# Shaping a minibinder for a plant RNA helicase

The target is an RNA helicase from the Pentapetalae, a group of flowering plants, and the sequence here may be just one domain of it.

Target sequence: MISSFDFMDPPSPQALISAMEQLYSLGALDEEGLPTKLGRKMAEFPLDPPLSKMLLASVDLGCSDEIMTIIAMIQTGNIFYRPREKQAQADQKRAKFFQPEGDHLTLLAVYEAWKAKNFSGPWCFENLVQSRSLRRAQDVRKQLLSIMD

Starting minibinder, 93 residues: SRLEELLRLARLLARQLGSDDPRARRSARRVLRRARERRDDELVYALVRAYMRSRDEREREDLKFAIGAAVGGGDPDAVRRVARAIFRVFREP

This is the structural model for those sequences.
């Protein structure tokens, strides 16, 4: 049943064409516009198509654990708590996780540090990281792992 | 461009690994072993990019073997390097 989609406005023709072109370029659709084997696997994940393809490639190449975590953190959004009265302290805490390769790798470093502390809520408080956001990322990661099994 | 040259090399190495000619396979393995010793992340990126964009199942299998040879075994460092290459392909639309 697709009842959740019954409440969405229909896409414009241009938006629909653009989405199909993206799926074709990712290899999710064949030349006739029908789902490929890859496309059917991608559809099993509640992820935007490029993220689904990235995850599936990581499974094929044996490196899905790190990619799964990065995706979960991307889906969660902002995880840093930066109140007006503690901005300098928050910036200092964030700096220790900084990864020059990019912000999403910084997010991975945060998640890995939290995991090393057994997913501690007090750790989140000490590091000015929103524990609610990290727990949401953890739930997303568990969901992705379940789908891949 | 340099990327285009690396992509052509990546596909050539895959074809050589899949060749019936053992001299071609040995030549490809030697190039990949050298890349592993030098930690050539640009070649790893090109191999992964070619893999993710290929629609040919045979080519994909050959590229997968080439990636493994270029990074070495399944130790944590090799796994991380491949993951970072995949993520790099994702960021470059």
């Amino acid at each position: 049943m697709i009842s959740s989609f019954d409440f969405m406005d229909p896409p414009s023709p241009q938006a629909l064409i653009s989405a199909m072109e993206q799926l074709y370029s990712l290899g999710a659709l064949d030349e006739e516009g029908l789902p490929t084997k890859l496309g059917r696997k991608m559809a099993e994940f509640p992820l935007d198509p490029p993220l689904s393809k990235m995850l599936l490639a990581s499974v094929d190449l044996g490196c899905s654990d790190e990619i799964m975590t990065i995706i979960a953190m991307i889906q969660t959004g902002n995880i840093f708590y930066r109140p007006r009265e503690k901005q300098a302290q928050a910036d200092q805490k964030r700096a220790k996780f900084f990864q020059p390769e990019g912000d999403h790798l910084t997010l991975l470093a945060v998640y890995e540090a939290w995991k090393a502390k057994n997913f501690s809520g007090p750790w989140c408080f000490e590091n000015l990281v929103q524990s609610r956001s990290l727990r949401r990322a953890q739930d997303v990661r568990k969901q992705l792992l379940s789908i891949m099994d | 461009s340099r990327l285009e040259e690396l992509l052509r090399l990546a596909r050539l190495l895959a074809r050589q690994l899949g060749s019936d000619d053992p001299r071609a396979r040995r030549s490809a393995r030697r190039v990949l072993r050298r890349a592993r010793e030098r930690r050539d992340d640009e070649l790893v990126y090109a191999l992964v990019r070619a893999y993710m964009r290929s629609r040919d199942e045979r080519e994909r299998e050959d590229l997968k073997f080439a990636i493994g040879a270029a990074v070495g075994g399944g130790d944590p460092d090799a796994v991380r390097r491949v993951a970072r290459a995949i993520f790099r392909v994702f960021r470059e639309p």

The site is mostly helical. It includes the target's hydrophobic Pro50, Leu51, Met54, Leu61, Cys63 and Ile67, along with His104 and the acidic Asp60 and Glu66. The binder faced it with its third, fourth and fifth helices and a loop.

Every structure and every effect on binding described here was computed, not measured. Each design changed binder residues in the parent, the best design up to that point.

## Design 1: positions 44 and 67

Leucine went in place of Val44, which had no steady target contact, and valine in place of the binder's Ile67, which rested on target Leu61. The modelled interaction got stronger, and this became the parent. Val67 still touched Leu61, Leu44 made no lasting contact, and binder Arg84 newly reached target Glu101. These contacts do not clearly explain the gain.

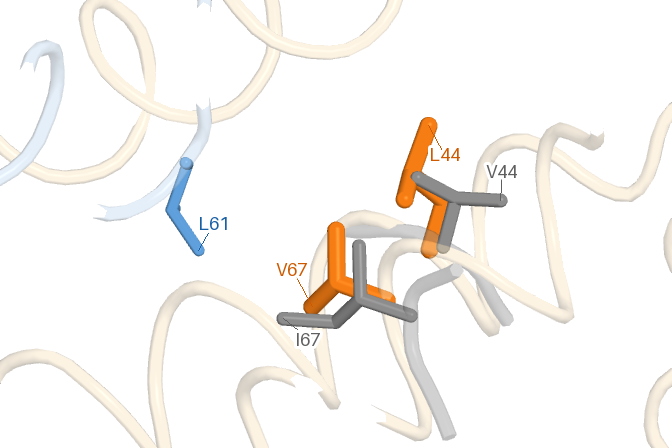
Val67 and Leu44 with target Leu61; close-ups show old side chains in gray, new ones in orange and target residues in blue. Dashes in these pictures mark polar contacts in a single prediction; the text counts only contacts that most of the models share.

## Design 2: positions 82 and 87

Isoleucine replaced Val82, which touched target Leu61 and Cys63, and methionine replaced Phe87, which touched target Met54 and His104. By the model, binding became more likely, and both changes were kept. Ile82 held the same partners, while Met87 added target Ile67 and Ile70. Binder Arg80 also gained contact with target Leu108 and a salt bridge to Glu112. Flexible methionine may fit this hydrophobic surface better than a rigid ring, though either change could have helped.

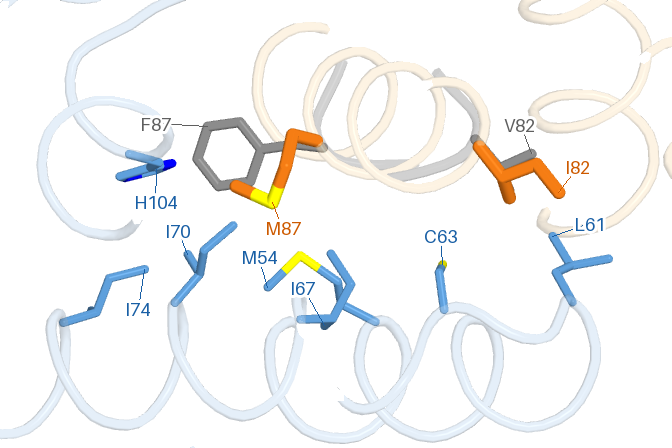
Met87 and Ile82 among target Met54, Leu61, Cys63, Ile67, Ile70 and His104.

## Design 3: positions 80 and 86

Phenylalanine took the place of Arg80, the partner of target Leu108 and Glu112. Tyrosine replaced Ile86, which nestled against target Met54, Ser58, Leu61 and Ile67. The modelled interaction got much weaker, and no reliable pose emerged. Phenylalanine cannot form a salt bridge, and tyrosine may be too bulky for isoleucine's space.

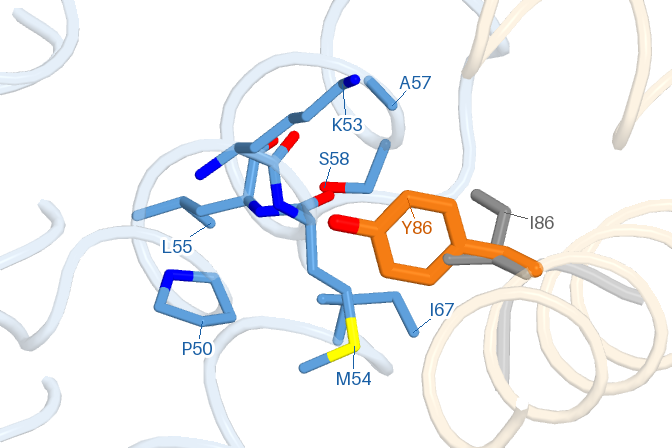
Tyr86 laid onto the parent's pose, near target Met54, Ser58 and Ile67.

## Design 4: positions 55 and 90

Threonine replaced the loop residue Arg55, which lay against target Tyr24 and hydrogen-bonded to the backbones of Tyr24 and Leu29. Leucine replaced Phe90, which covered target Pro50, Leu51, Met54 and His104. This design was far less likely to bind, by the model. Thr55 had no steady contact and Leu90 kept only Met54, so both probably lacked reach.

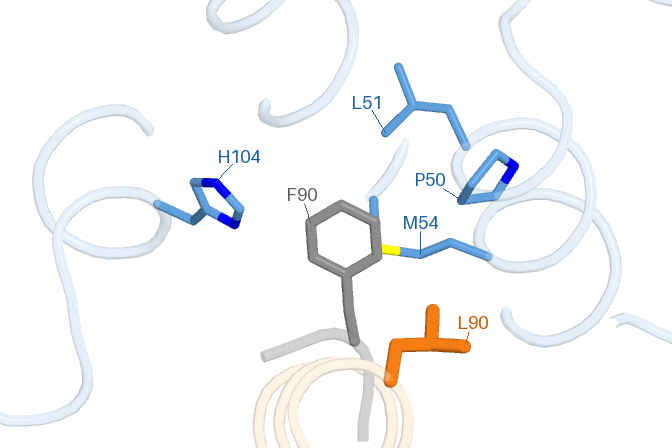
Leu90 with target Pro50, Leu51, Met54 and His104.

## Design 5: positions 55 and 80

Leucine stood in for Arg55, beside target Tyr24, and valine for Arg80, beside target Glu112. The modelled interaction weakened sharply, leaving the binder's placement uncertain. Neither hydrophobic side chain can donate hydrogen bonds as arginine does, a plausible cause.

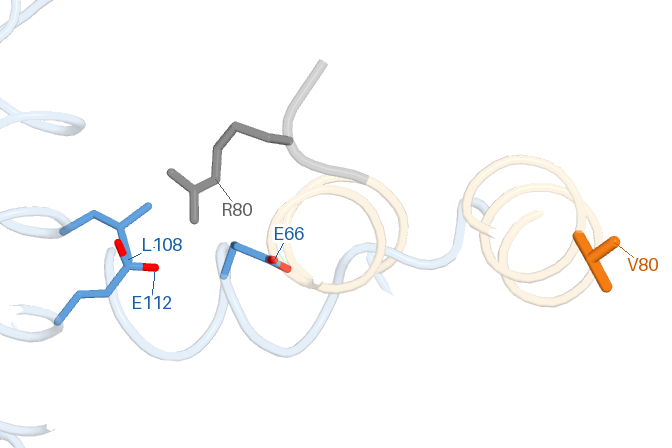
Val80 laid onto the parent's pose, near target Glu66, Leu108 and Glu112.

## Design 6: positions 64 and 83

Histidine replaced Lys64, which leaned on target Leu61, and methionine replaced Ala83, which touched target Cys63 and Ile67. The model rated binding less likely. His64 hydrogen-bonded to the backbone of target Asp60, and Met83 added target Ile70 and Leu105. However, binder Arg80, Ile82 and Ile86 each lost a contact, suggesting that methionine propped their helix away from the target.

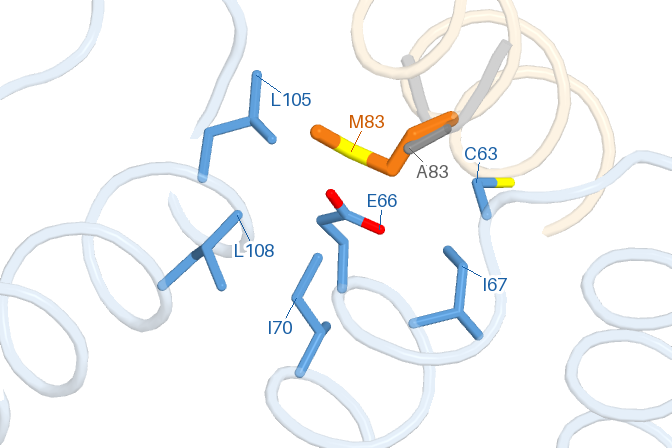
Met83 among target Cys63, Ile67, Ile70 and Leu105.

## Design 7: positions 51 and 86

Methionine went in place of Tyr51, which touched target Ala57, Asp60 and Leu61 and hydrogen-bonded to Asp60. Serine replaced Ile86, between target Met54 and Leu61. Binding became much less likely by the model, which found no convincing pose. Methionine lacks tyrosine's hydroxyl, and small, polar serine would probably leave a hydrophobic gap.

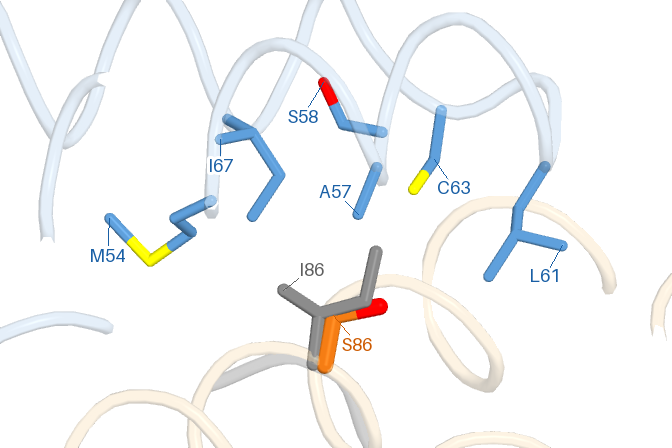
Ser86 laid onto the parent's pose, near target Met54, Ser58, Leu61 and Ile67.

## Design 8: positions 52 and 55

Phenylalanine replaced Met52, which touched target Ala57 and made a backbone hydrogen bond to Lys53. Lysine replaced Arg55, at target Tyr24 and Leu29. The result was a far weaker modelled interaction. Phe52 touched Lys53 and Ala57, but Lys55 only grazed Tyr24, and binder Tyr51 lost its packing. Positive charge may not substitute for arginine's broad hydrogen-bonding group, or the new ring may have displaced Tyr51.

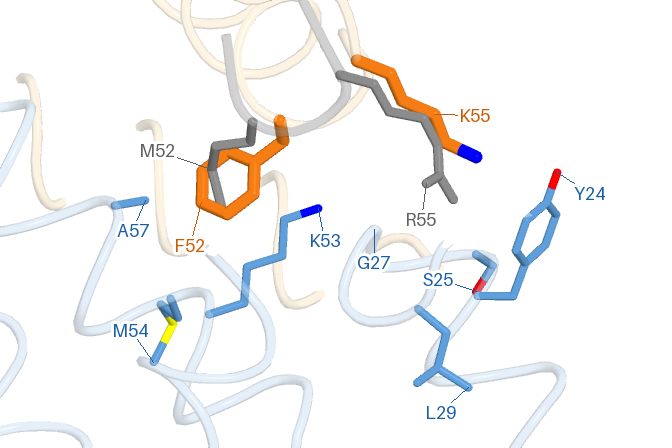
Phe52 and Lys55 near target Tyr24, Leu29, Lys53 and Ala57.

## Design 9: position 51

The only change was arginine in place of Tyr51, the neighbor of target Ala57, Asp60 and Leu61. The modelled interaction got much weaker. Arg51 formed a salt bridge with Asp60, but the ring's packing vanished and the pose shifted. An exposed charge pair apparently could not repay that loss.

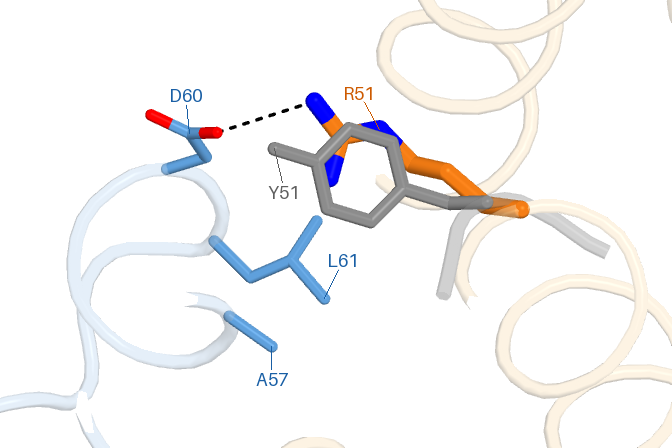
Arg51 with target Ala57, Asp60 and Leu61.

## Design 10: positions 55 and 79

Glutamate replaced Arg55, which bonded to the target backbone at Tyr24 and Leu29. Phenylalanine replaced Val79, which touched target Cys63 and Glu66. By the model, the chance of binding fell steeply, and no dependable pose remained. Glutamate cannot donate hydrogen bonds to backbone carbonyls, and the ring may have crowded Cys63.

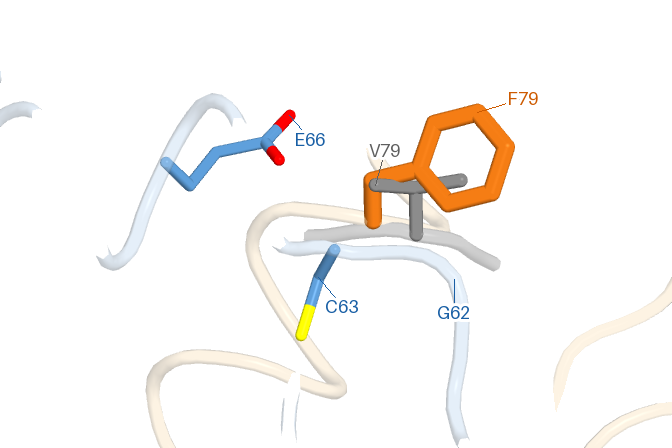
Phe79 near target Gly62, Cys63 and Glu66.

## Design 11: positions 52 and 86

Arginine took over from Met52, next to target Lys53 and Ala57, and phenylalanine from Ile86, next to target Met54 and Leu61. The modelled interaction was far weaker, with no trustworthy pose. As with tyrosine, an aromatic ring may not fit at 86, though Arg52 could share the blame.

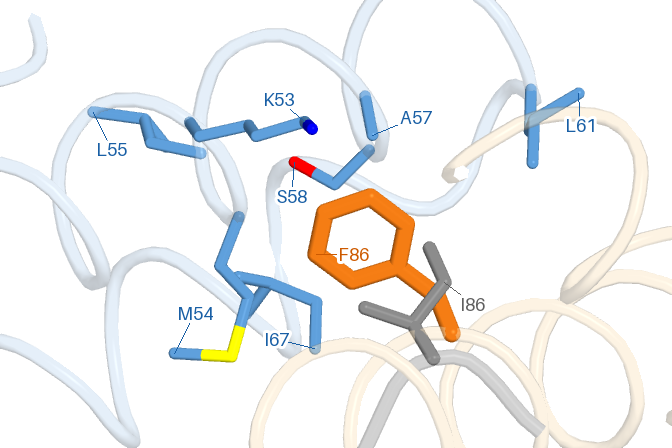
Phe86 laid onto the parent's pose, near target Met54, Ser58, Leu61 and Ile67.

## Design 12: positions 79 and 86

Tyrosine replaced Val79, at target Cys63 and Glu66, and threonine replaced Ile86, at target Met54, Ser58, Leu61 and Ile67. The model made binding much less likely and could not place the binder confidently. Threonine branches like isoleucine but is smaller and polar, so it may fill the space poorly. Tyr79 may also have been too large.

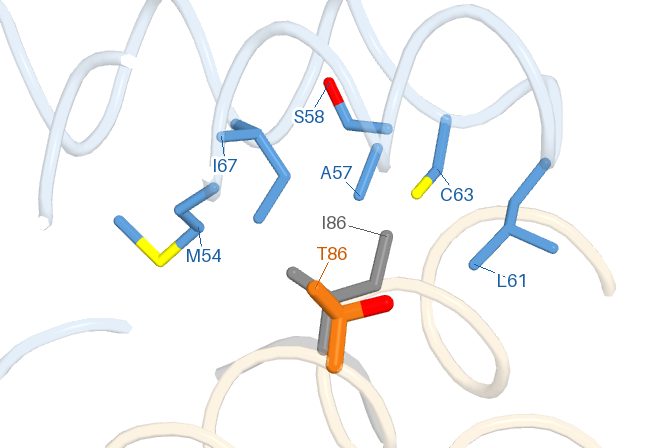
Thr86 near target Met54, Ser58, Leu61 and Ile67.

## Design 13: position 60

Alanine went in place of the binder's Arg60, which had formed a salt bridge with target Asp60 at the start but only brushed it in the parent. The modelled interaction strengthened, making this the new parent. Ala60 had no steady target contact, so the cause is unclear. Alanine favors helices, and the long, flexible arginine may have contributed little.

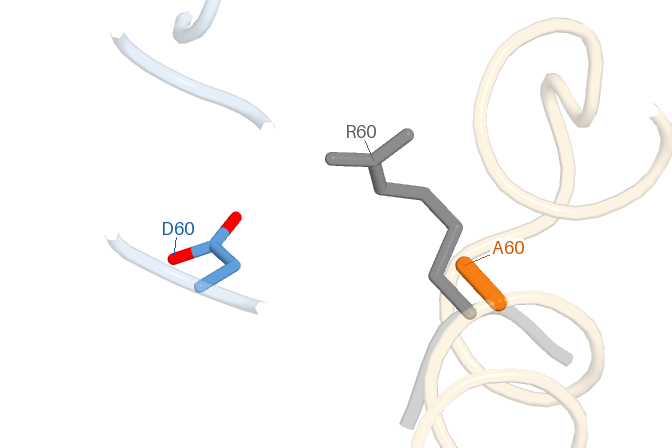
Binder Ala60 with target Asp60.

## Design 14: positions 52 and 90

Lysine replaced Met52, which touched target Lys53 and Ala57, and tryptophan replaced Phe90, which covered target Pro50, Leu51, Met54 and His104. The modelled interaction stayed about the same, so the parent was retained. Lys52 kept the backbone bond to Lys53. Trp90 hydrogen-bonded to Pro50's backbone and lay against Lys53, Met54 and Ala57, perhaps offsetting the contacts it gave up.

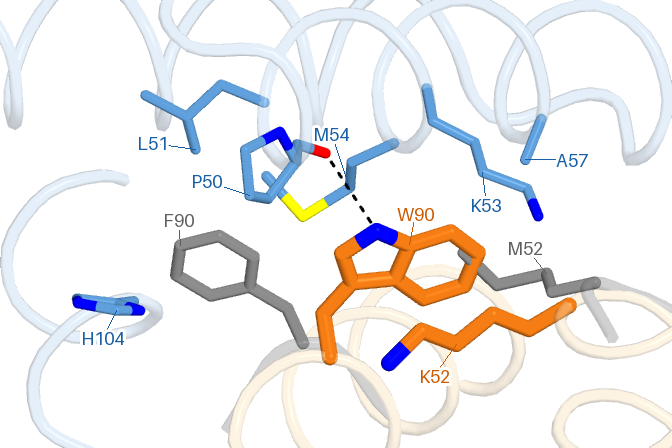
Trp90 and Lys52 near target Pro50, Lys53, Met54 and Ala57.

## Design 15: positions 87 and 90

Phenylalanine returned in place of Met87, which touched target Met54, Ile67, Ile70 and His104. Valine replaced Phe90, over target Pro50, Leu51, Met54 and His104. Binding was far less likely, by the model. Phe87 traded Ile67 and Ile70 for target Ile74, while Val90 kept only Pro50 and Met54. Thinner hydrophobic coverage probably hurt.

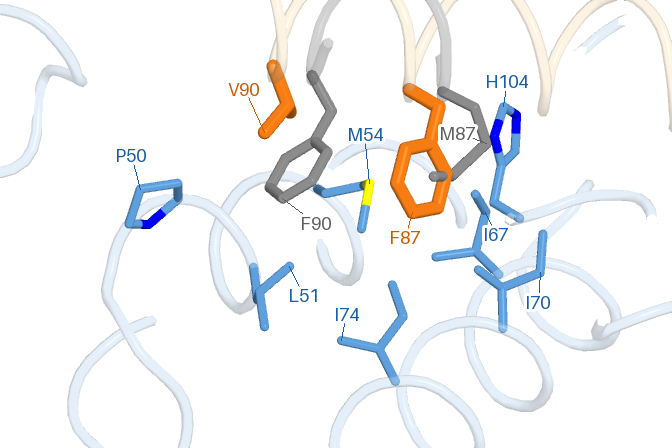
Phe87 and Val90 near target Pro50, Met54, Ile74 and His104.

## Design 16: position 80

Asparagine replaced Arg80, which touched target Leu108 and paired with Glu112. The modelled interaction got weaker. The binder adopted a different pose, with Asn80 hydrogen-bonding to target Gln22 and touching Asp48. Arginine's length and charge seem to help hold the parent's orientation.

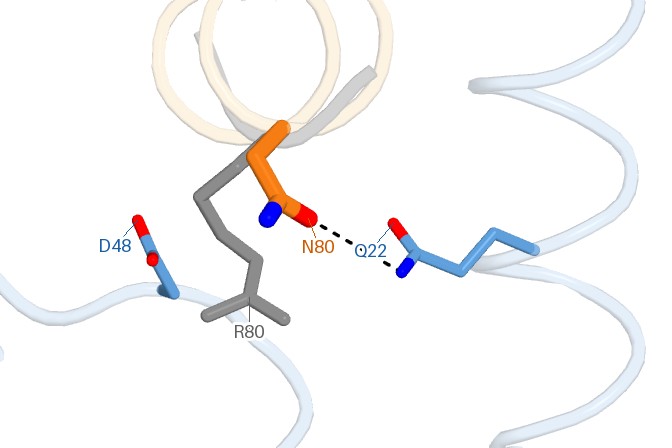
Asn80 near target Gln22 and Asp48, with the old binder laid onto the new pose.

## Design 17: position 82

Phenylalanine replaced Ile82, which sat against target Leu61 and Cys63. This one change greatly weakened the modelled interaction and left no credible pose. A spot that accepted valine and isoleucine probably had no room for a ring.

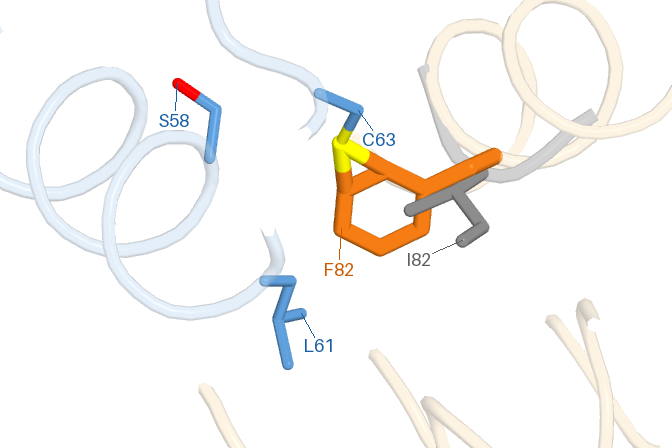
Phe82 near target Ser58, Leu61 and Cys63.

## Design 18: position 90

Leucine went in place of Phe90, the partner of target Pro50, Leu51, Met54 and His104, this time alone. The model judged binding much less likely. Leu90 again touched only Met54, and binder Lys64 lost target Leu61. This patch seems to need a broad aromatic face, and the change could by itself explain design 4.

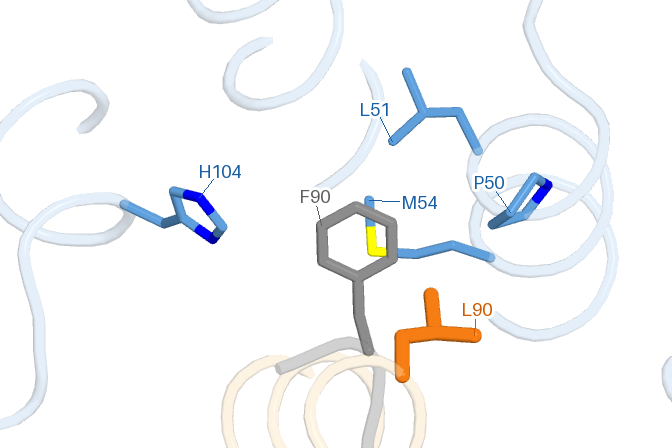
Leu90 beside target Pro50, Leu51, Met54 and His104.

## What this target wants

The best was design 13, carrying Leu44, Ala60, Val67, Ile82 and Met87. Its interface was confidently modelled, and it was predicted to be far more likely to bind than the starting design.

Final sequence: SRLEELLRLARLLARQLGSDDPRARRSARRVLRRARERRDDELLYALVRAYMRSRDEREAEDLKFAVGAAVGGGDPDAVRRIARAIMRVFREP

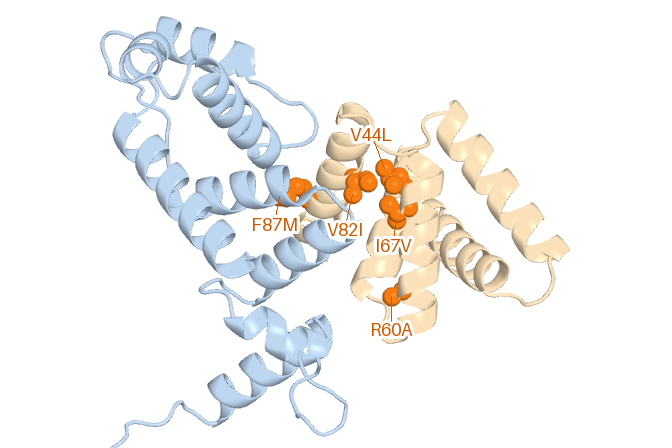
The final complex, with the target pale blue, the binder pale orange and side chains that differ from the start as orange spheres.

The predictions favor a closely fitted hydrophobic face on the binder's fifth helix: isoleucine at 82 and 86 against target Leu61, methionine at 87 reaching target Ile67 and Ile70, and a large aromatic at 90 over target Met54. Around it, they favor Tyr51 on target Asp60 and Leu61, Arg55 at the backbone of target Tyr24, and Arg80 paired with target Glu112. Alanine suffices at binder position 60.

Single changes argue against a ring at 82, leucine at 90, arginine at 51 and asparagine at 80. With less certainty, since they came in pairs, the predictions also discourage replacing Arg55 or Ile86 and enlarging Val79 or Ala83.